Design notes: a minibinder for an Hpt domain protein

The target is an Hpt domain protein from Rhodobacterales.

Target sequence: MIDWARVRELQDEIGADDFGEIVEVFMEEVEAAIGALPDADKGSELEELMHLIKGCAWNLGFRELGKLCAAGEAAAEAGNGGSVDIDAVMQAFEAAQKVFTEGLQEQRVA

Starting design, the binder: SRRRRERLERIIRLLEKLFERAEKAAEDEGEEERELIRRAVKIGRKAAENGDVEAAEEFEEYVRENGLPHLDVMILLIESVLKALQ

Co-folded model of the target and the binder:
Amino acid sequence: MIDWARVRELQDEIGADDFGEIVEVFMEEVEAAIGALPDADKGSELEELMHLIKGCAWNLGFRELGKLCAAGEAAAEAGNGGSVDIDAVMQAFEAAQKVFTEGLQEQRVA
Amino acid sequence: SRRRRERLERIIRLLEKLFERAEKAAEDEGEEERELIRRAVKIGRKAAENGDVEAAEEFEEYVRENGLPHLDVMILLIESVLKALQ
Repeated sequence: MIDWARVRELQDEIGADDFGEIVEVFMEEVEAAIGALPDADKGSELEELMHLIKGCAWNLGFRELGKLCAAGEAAAEAGNGGSVDIDAVMQAFEAAQKVFTEGLQEQRVA
Repeated sequence: SRRRRERLERIIRLLEKLFERAEKAAEDEGEEERELIRRAVKIGRKAAENGDVEAAEEFEEYVRENGLPHLDVMILLIESVLKALQ
């Protein structure tokens, strides 16, 4: 579910303090994008939202969410945004966010 | 809006920290690696500081072509800056 090797790689490259801030920024951006999905047009607005969530997902190791959003971005770009399963995206984010947050707390034990 | 501006400033500060960290880490590398990182950071700063869409595209291409995956997070943050400036 979570690519913890990617998470650790990113932590090492950025530094623990800055990584936490990046996580907060990306979570805020994904949460806003998720909230906008129900009312988004199925063309360029959906494409833009999928692109943003995909980027955050890949950097945080959210493999399933990243795959869904890459497919959604391509579908919206191709004029097929109506085929994108918004509920699946929302569910994948919620599942990944829970596992990620719990895993980070265990990893950061002082 | 006020919220949008505050988020933009936060992202810009984070980018500045990441640019400085990348430059500092490159000091421990060979000359070729240092040059690659310095050039990437120069392009990235131009993109973020000036809202320069062409520089942002150049940054992404440069990072991808030269195999600098540790800078991928900056691509996303720069895109977020450009979007906030719209």

The structures and outcomes in these notes are all computed, not measured: they are what a structure prediction model expects, and real binding may differ.

1. The first design makes three edits to the starting binder: Arg10→Ile on helix 1, with Glu79→Arg and Lys83→Arg on helix 4. The modelled interface stays about the same, so the starting design remains the current lead. Arg10 forms salt bridges with the target's Glu24 and Glu28; Ile10 gives these up and rests against Glu21 instead. On helix 4, Arg79 hydrogen-bonds to the target's His51, and Arg83 pairs with Glu29 while lying against Leu52. A plausible reading is that the new charged contacts offset the lost ones, though the edits cannot be separated.

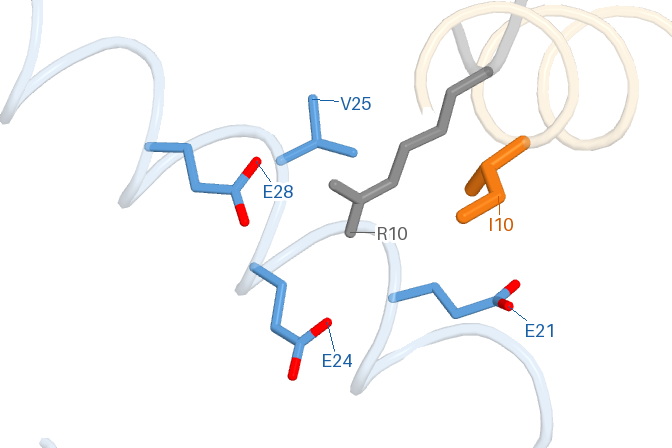
Close-up of Arg10→Ile, with the old side chain in gray, the new one in orange and the target's Glu21, Glu24, Val25 and Glu28 in blue. Throughout, dashed lines are the polar contacts of just the one model drawn; some don't hold up in repeat predictions, and the text doesn't count them.

2. The next design carries a single edit on helix 1, Arg21→Val. The modelled interface deteriorates, and the starting design stays in the lead. In that lead, the Arg21 side chain hydrogen-bonds to the target's backbone at Glu13 and Ile14 and also lies against Ile14. Val21 makes only slight contact with Glu13. The likely reason is polarity: valine's short, nonpolar side chain cannot form those hydrogen bonds.

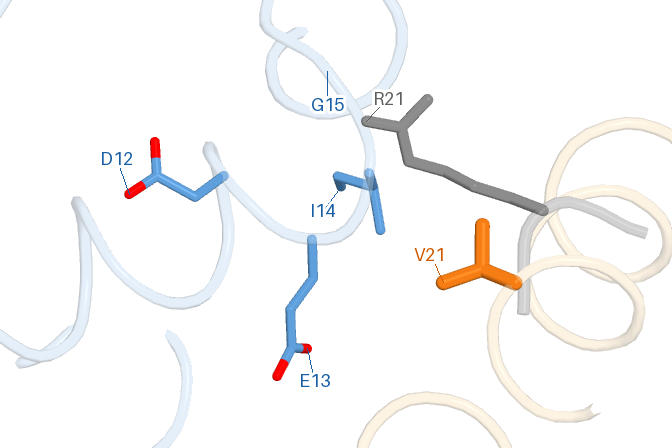
Close-up of Arg21→Val, with the target's Asp12, Glu13, Ile14 and Gly15.

3. Here the edit is Ser80→Ile, on helix 4. The modelled interface improves by a large margin, and this design becomes the current lead. Ser80 had a single hydrogen bond to the target's Glu29. Ile80 gives that up but packs against Phe26, Leu52 and the side of Glu29. Since this is the only edit, the gain belongs to it, probably because a larger nonpolar side chain suits the neighbouring Phe26 and Leu52 better than a small polar one.

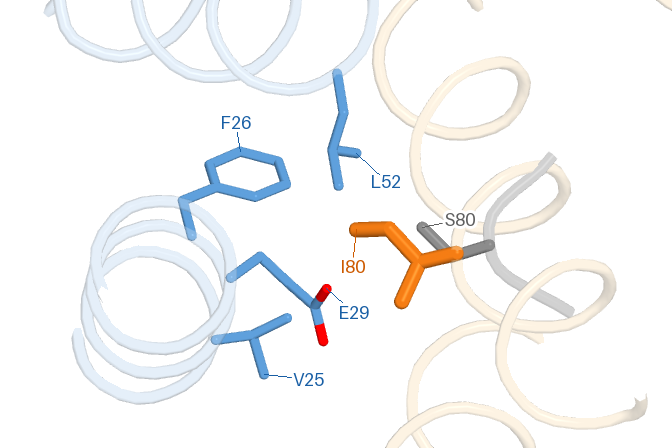
Close-up of Ser80→Ile, with the target's Val25, Phe26, Glu29 and Leu52.

4. With Ile80 in place, this design returns to helix 1 for Arg21→His. The modelled interface deteriorates, so the lead is unchanged. Arg21 in the lead hydrogen-bonds to the target's backbone at Asp12 and Glu13 and packs against Ile14. His21 keeps no more than a light touch on Glu13 and Ile14. Histidine is polar but smaller than arginine, which may be why it fails to replace those contacts.

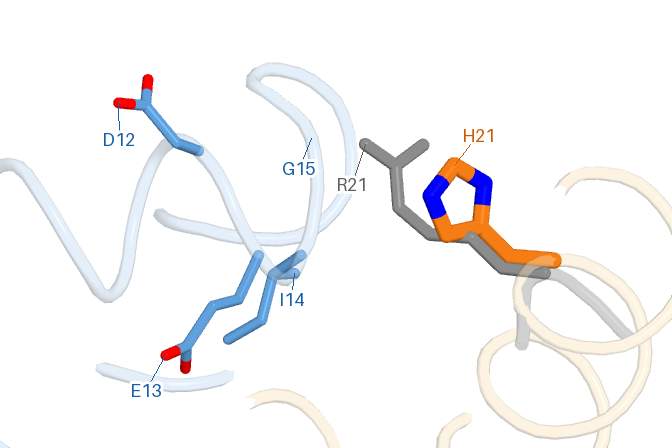
Close-up of Arg21→His, with the target's Asp12, Glu13, Ile14 and Gly15.

5. This design combines three edits on helix 4: Glu79→His, Ile80→Leu and Lys83→Glu. The modelled interface deteriorates badly, and the lead keeps its place. Glu79 loses its hydrogen bond to the target's His51 when it becomes histidine. Leu80 still rests on Glu29 but no longer on Phe26 or Leu52. Glu83 leaves Leu52 and brings a negative charge close to the target's Glu29. Repulsion between those like charges probably contributes, but the share of each edit is unknown.

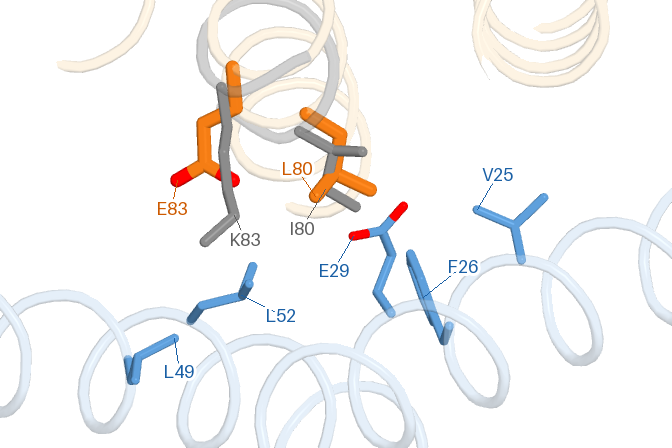
Close-up of Ile80→Leu and Lys83→Glu, with the target's Val25, Phe26, Glu29, Leu49 and Leu52.

6. A single edit in the middle of helix 1 comes next: Leu18→Trp. The modelled interface deteriorates badly, leaving the lead as it was. Leu18 packs against the target's Ile14; Trp18 reaches both Ile14 and Glu13. Nearby, Arg21 loses its hydrogen bonds to the backbone of Asp12 and Glu13, and pairs with Asp18 instead. New salt bridges do not rescue the design. Tryptophan's bulk may disturb an area where leucine fits, so more contact at one position need not mean a better interface.

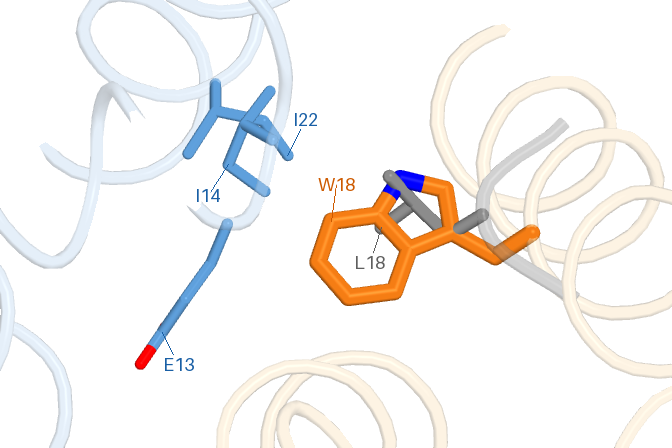
Close-up of Leu18→Trp, with the target's Glu13, Ile14 and Ile22.

7. This design changes both contacting helices: Ile11→Tyr and Arg21→Gln on helix 1, and Lys83→Phe on helix 4. The modelled interface deteriorates badly, and the lead stands. Tyr11 keeps the contact with the target's Val25 and adds a hydrogen bond to Glu29, while Phe83 still covers Leu52. Gln21, however, swaps the backbone hydrogen bonds at Asp12 and Glu13 for one to Asp18, and loses Ile14. That loss is a plausible contributor, since gln is shorter than arginine and uncharged, but the three edits are not isolated.

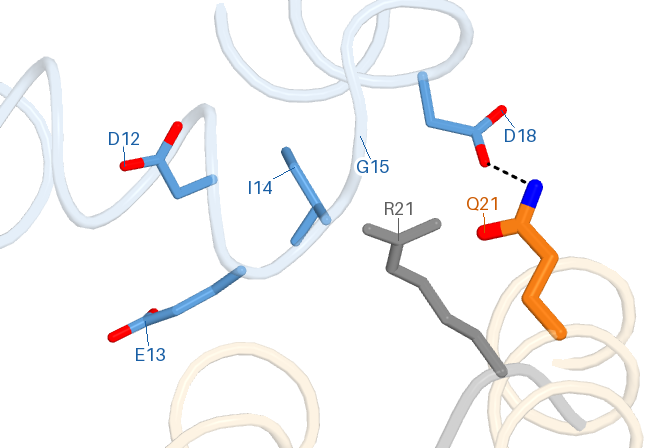
Close-up of Arg21→Gln, with the target's Asp12, Glu13, Ile14, Gly15 and Asp18.

8. Three edits arrive together toward the end of the chain: Val73→Pro and Leu76→Thr on helix 4, and Gln86→Arg in the loop after it. The modelled interface improves, and this design becomes the current lead. Pro73 keeps Val73's contacts with the target's Leu10 and Ile14, exchanging Phe26 for Asn59. Thr76 still packs against Phe26, Gly55 and Cys56, and adds a hydrogen bond to Asn59. Arg86 forms a salt bridge with Glu48, where Gln86 had no steady contact. The added polar and charged contacts may help, but the credit is shared.

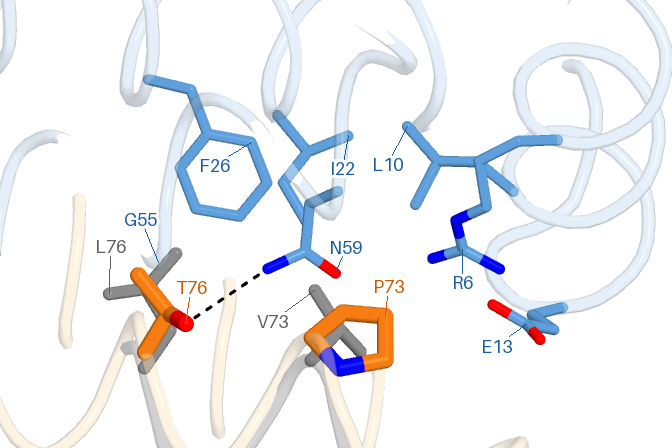
Close-up of Val73→Pro and Leu76→Thr, with the target's Arg6, Leu10, Glu13, Ile22, Phe26, Gly55 and Asn59.

9. One of those new residues is now edited alone: Thr76→Phe, on helix 4. The modelled interface deteriorates badly, so the lead holds. Phe76 still packs against the target's Phe26 and Gly55, but the contact with Cys56 and the hydrogen bond to Asn59 are gone. Phenylalanine's side chain is larger and cannot hydrogen-bond as threonine's does, which probably explains at least part of the loss.

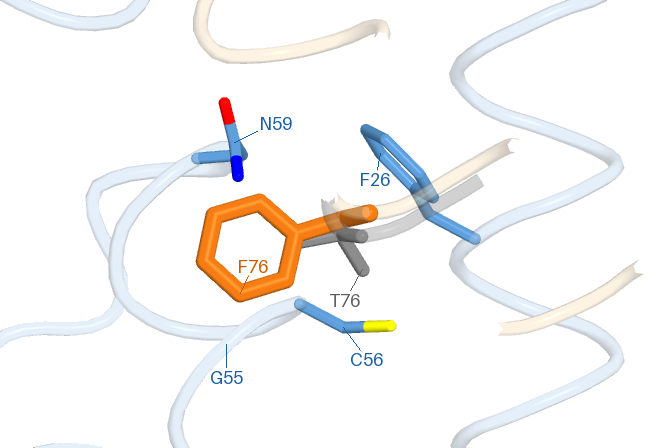
Close-up of Thr76→Phe, with the target's Phe26, Gly55, Cys56 and Asn59.

10. This design spreads its edits over three helices: Asp28→Ala on helix 1, Arg64→Asp on helix 3 and Ile75→Val on helix 4. The modelled interface stays about the same, and the lead is kept. None of the three positions has a steady contact with the target before or after the change. Even the charge reversal at position 64 has little predicted effect, presumably because it happens away from the target.

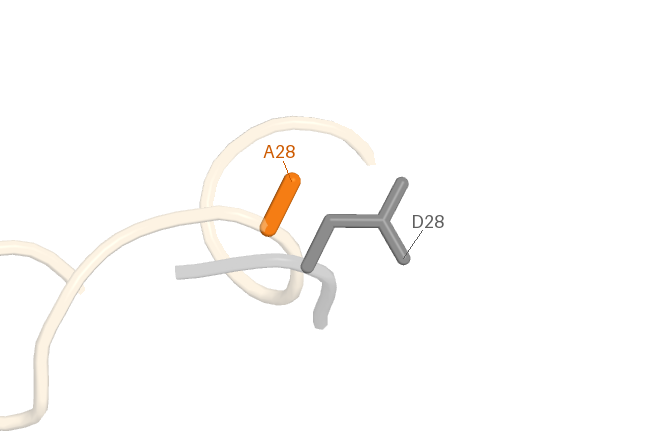
Close-up of Asp28→Ala, with no target residue close enough to be drawn.

11. Now Arg7→Tyr on helix 1 is combined with His70→Tyr and Pro73→Met on helix 4. The modelled interface deteriorates badly, and the lead remains. Tyr7 loses the salt bridges to the target's Glu28 and Glu29, though it hydrogen-bonds to Glu29 and packs against Val25. Tyr70 stays against Glu13, as His70 did. Met73 touches more of the target than Pro73, adding Ile22 and Phe26, and its own backbone hydrogen-bonds to Asn59. The contacts do not clearly explain so large a drop, nor show which edit causes it.

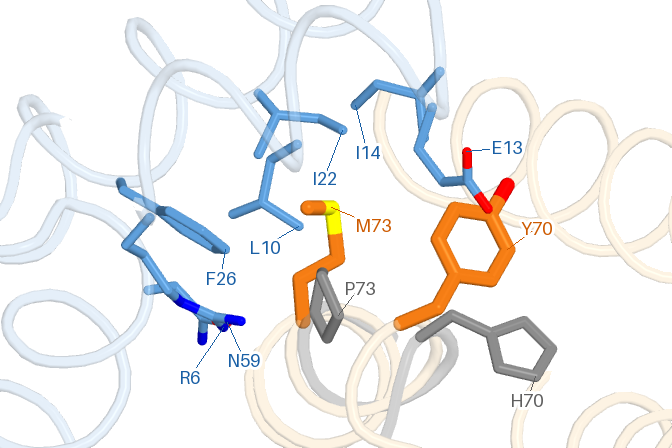
Close-up of Pro73→Met and His70→Tyr, with the target's Arg6, Leu10, Glu13, Ile14, Ile22, Phe26 and Asn59.

12. Three helix 1 edits follow: Arg10→Tyr, Ile11→Val and Arg21→His. The modelled interface deteriorates, and the lead is not replaced. Arg10 forms salt bridges with the target's Glu21, Glu24 and Glu28; Tyr10 only packs against Glu21 and Val25. Val11 keeps the contact with Val25. His21 hydrogen-bonds to Asp18 but loses the backbone of Asp12, Glu13 and Ile14. Losing positive charge beside acidic residues may matter here, alongside the change at position 21.

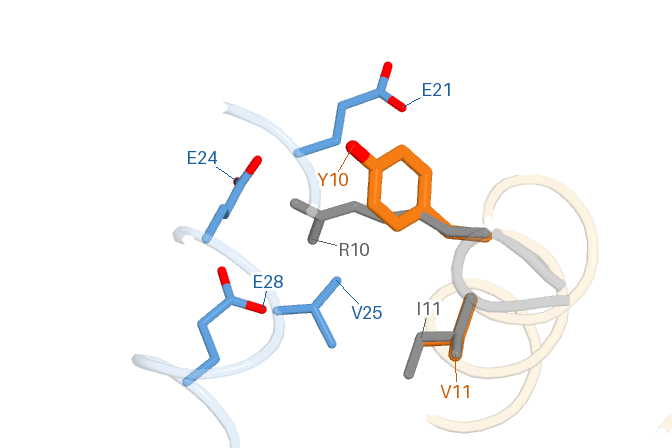
Close-up of Arg10→Tyr and Ile11→Val, with the target's Glu21, Glu24, Val25 and Glu28.

13. This design has one edit, Asp72→Asn, early in helix 4. The modelled interface stays about the same, and the lead carries on. Asp72 lies only loosely alongside the target's Asn59, and Asn72 does likewise. Removing the negative charge has little predicted effect, probably because this side chain contributes so little contact.

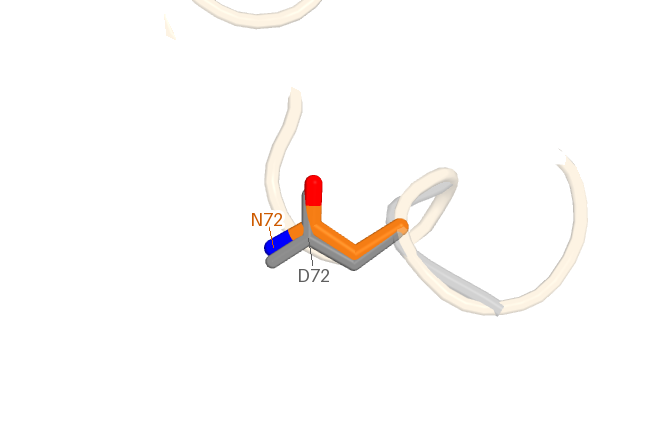
Close-up of Asp72→Asn, with no target residue close enough to be drawn.

14. The same position takes a nonpolar residue in Asp72→Val. Again the modelled interface holds level, and the lead does not change. Val72 makes the same loose contact with Asn59. Arg21, far along the chain on helix 1, loses its hydrogen bonds to the target's backbone at Asp12 and Glu13 in this model, yet the outcome barely moves. The contacts do not explain why that loss is tolerated here.

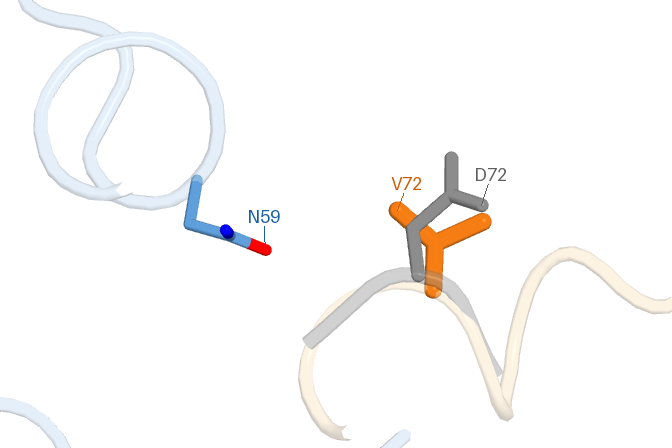
Close-up of Asp72→Val, with the target's Asn59.

15. On helix 1, the edit is Ile12→Leu. The modelled interface is essentially unchanged, so the lead stays put. Neither residue has a steady contact with the target. The two side chains are also alike in size and polarity, so a small effect is unsurprising.

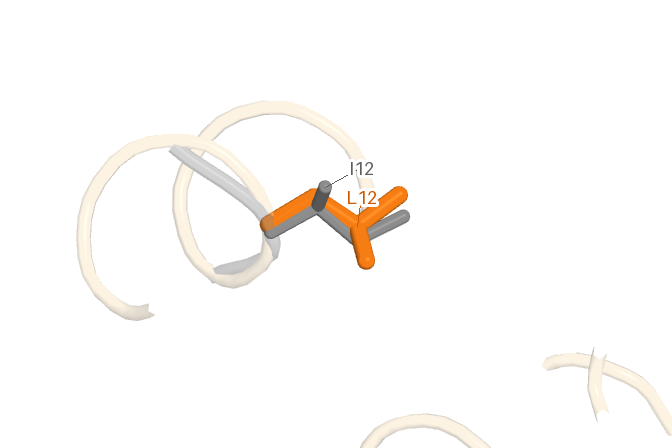
Close-up of Ile12→Leu, with no target residue close enough to be drawn.

16. This design joins Lys17→Gln and Arg21→Leu on helix 1 with Glu79→Ala on helix 4. The modelled interface deteriorates badly, and the lead survives. Gln17 loses the salt bridge to the target's Asp18. Leu21 still packs against Ile14 but has none of arginine's hydrogen bonds to the backbone of Asp12, Glu13 and Ile14. Ala79 drops the hydrogen bond to His51. Loss of polar and charged contacts is the likely theme, with no way to rank the three.

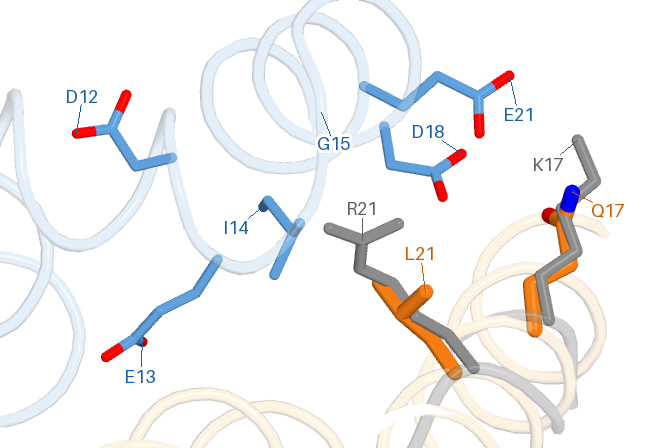
Close-up of Arg21→Leu and Lys17→Gln, with the target's Asp12, Glu13, Ile14, Gly15, Asp18 and Glu21.

17. The edits here are Arg7→Pro on helix 1, and Pro73→Ala and Ile80→Leu on helix 4. The modelled interface stays about the same, and the lead is retained. Pro7 has no steady contact, so the salt bridges to the target's Glu28 and Glu29 disappear. Ala73 loses its predecessor's packing but hydrogen-bonds to Asn59 through its own backbone. Leu80 exchanges Phe26 for Leu52 while staying on Glu29. Elsewhere, the binder's Arg13 gains a salt bridge with Glu21. Gains and losses may balance, but the contacts cannot prove it.

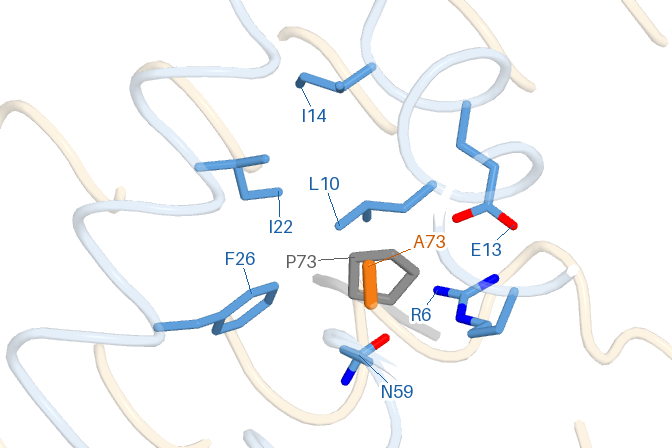
Close-up of Pro73→Ala, with the target's Arg6, Leu10, Glu13, Ile14, Ile22, Phe26 and Asn59.

The best design overall is the one from paragraph 8, which also carries Ser80→Ile from paragraph 3. Its modelled interface is far better than that of the starting design.

Final design: SRRRRERLERIIRLLEKLFERAEKAAEDEGEEERELIRRAVKIGRKAAENGDVEAAEEFEEYVRENGLPHLDPMITLIEIVLKALR

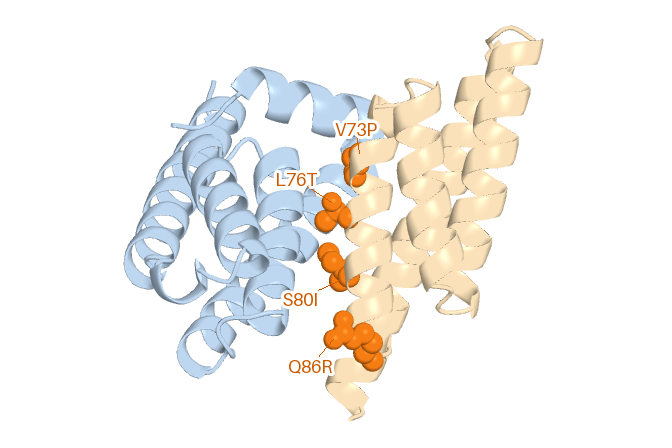
The whole final complex, with the target in pale blue, the binder in pale orange and the side chains that differ from the start as orange spheres.

What this target wants from a binder, as far as the predictions go, is a two-helix interface, with helix 1 and helix 4 supplying nearly all the contacts.

On helix 1, position 21 gives the most consistent lesson. The predictions favor arginine, which can reach the target's backbone around Asp12 to Ile14. Valine and histidine each do worse alone, and glutamine and leucine appear only in designs that decline. Position 18 favors leucine against Ile14 over bulky tryptophan. Positively charged residues at 7, 10 and 17 suit the target's acidic Asp18, Glu21, Glu24, Glu28 and Glu29, but designs that lose Arg7 or Arg10 sometimes hold level, so neither looks indispensable.

On helix 4, position 80 favors a nonpolar side chain beside Phe26 and Leu52: isoleucine clearly beats serine, while leucine's value is unsettled. Position 76 favors threonine, which packs and hydrogen-bonds to Asn59, over phenylalanine. Proline at 73 and arginine at 86 belong to the best design, but their separate effects are untested. At 83, a positive charge near Glu29 looks safer than a negative one, though glutamate was tried only in company.

Avoid large aromatic residues at 18 and 76, and be wary of adding negative charge near the target's acidic helix. Do not judge an edit by its number of contacts alone. Positions 12 and 72 tolerate the single changes tried, so they offer room for other design needs more than a route to a better predicted interface.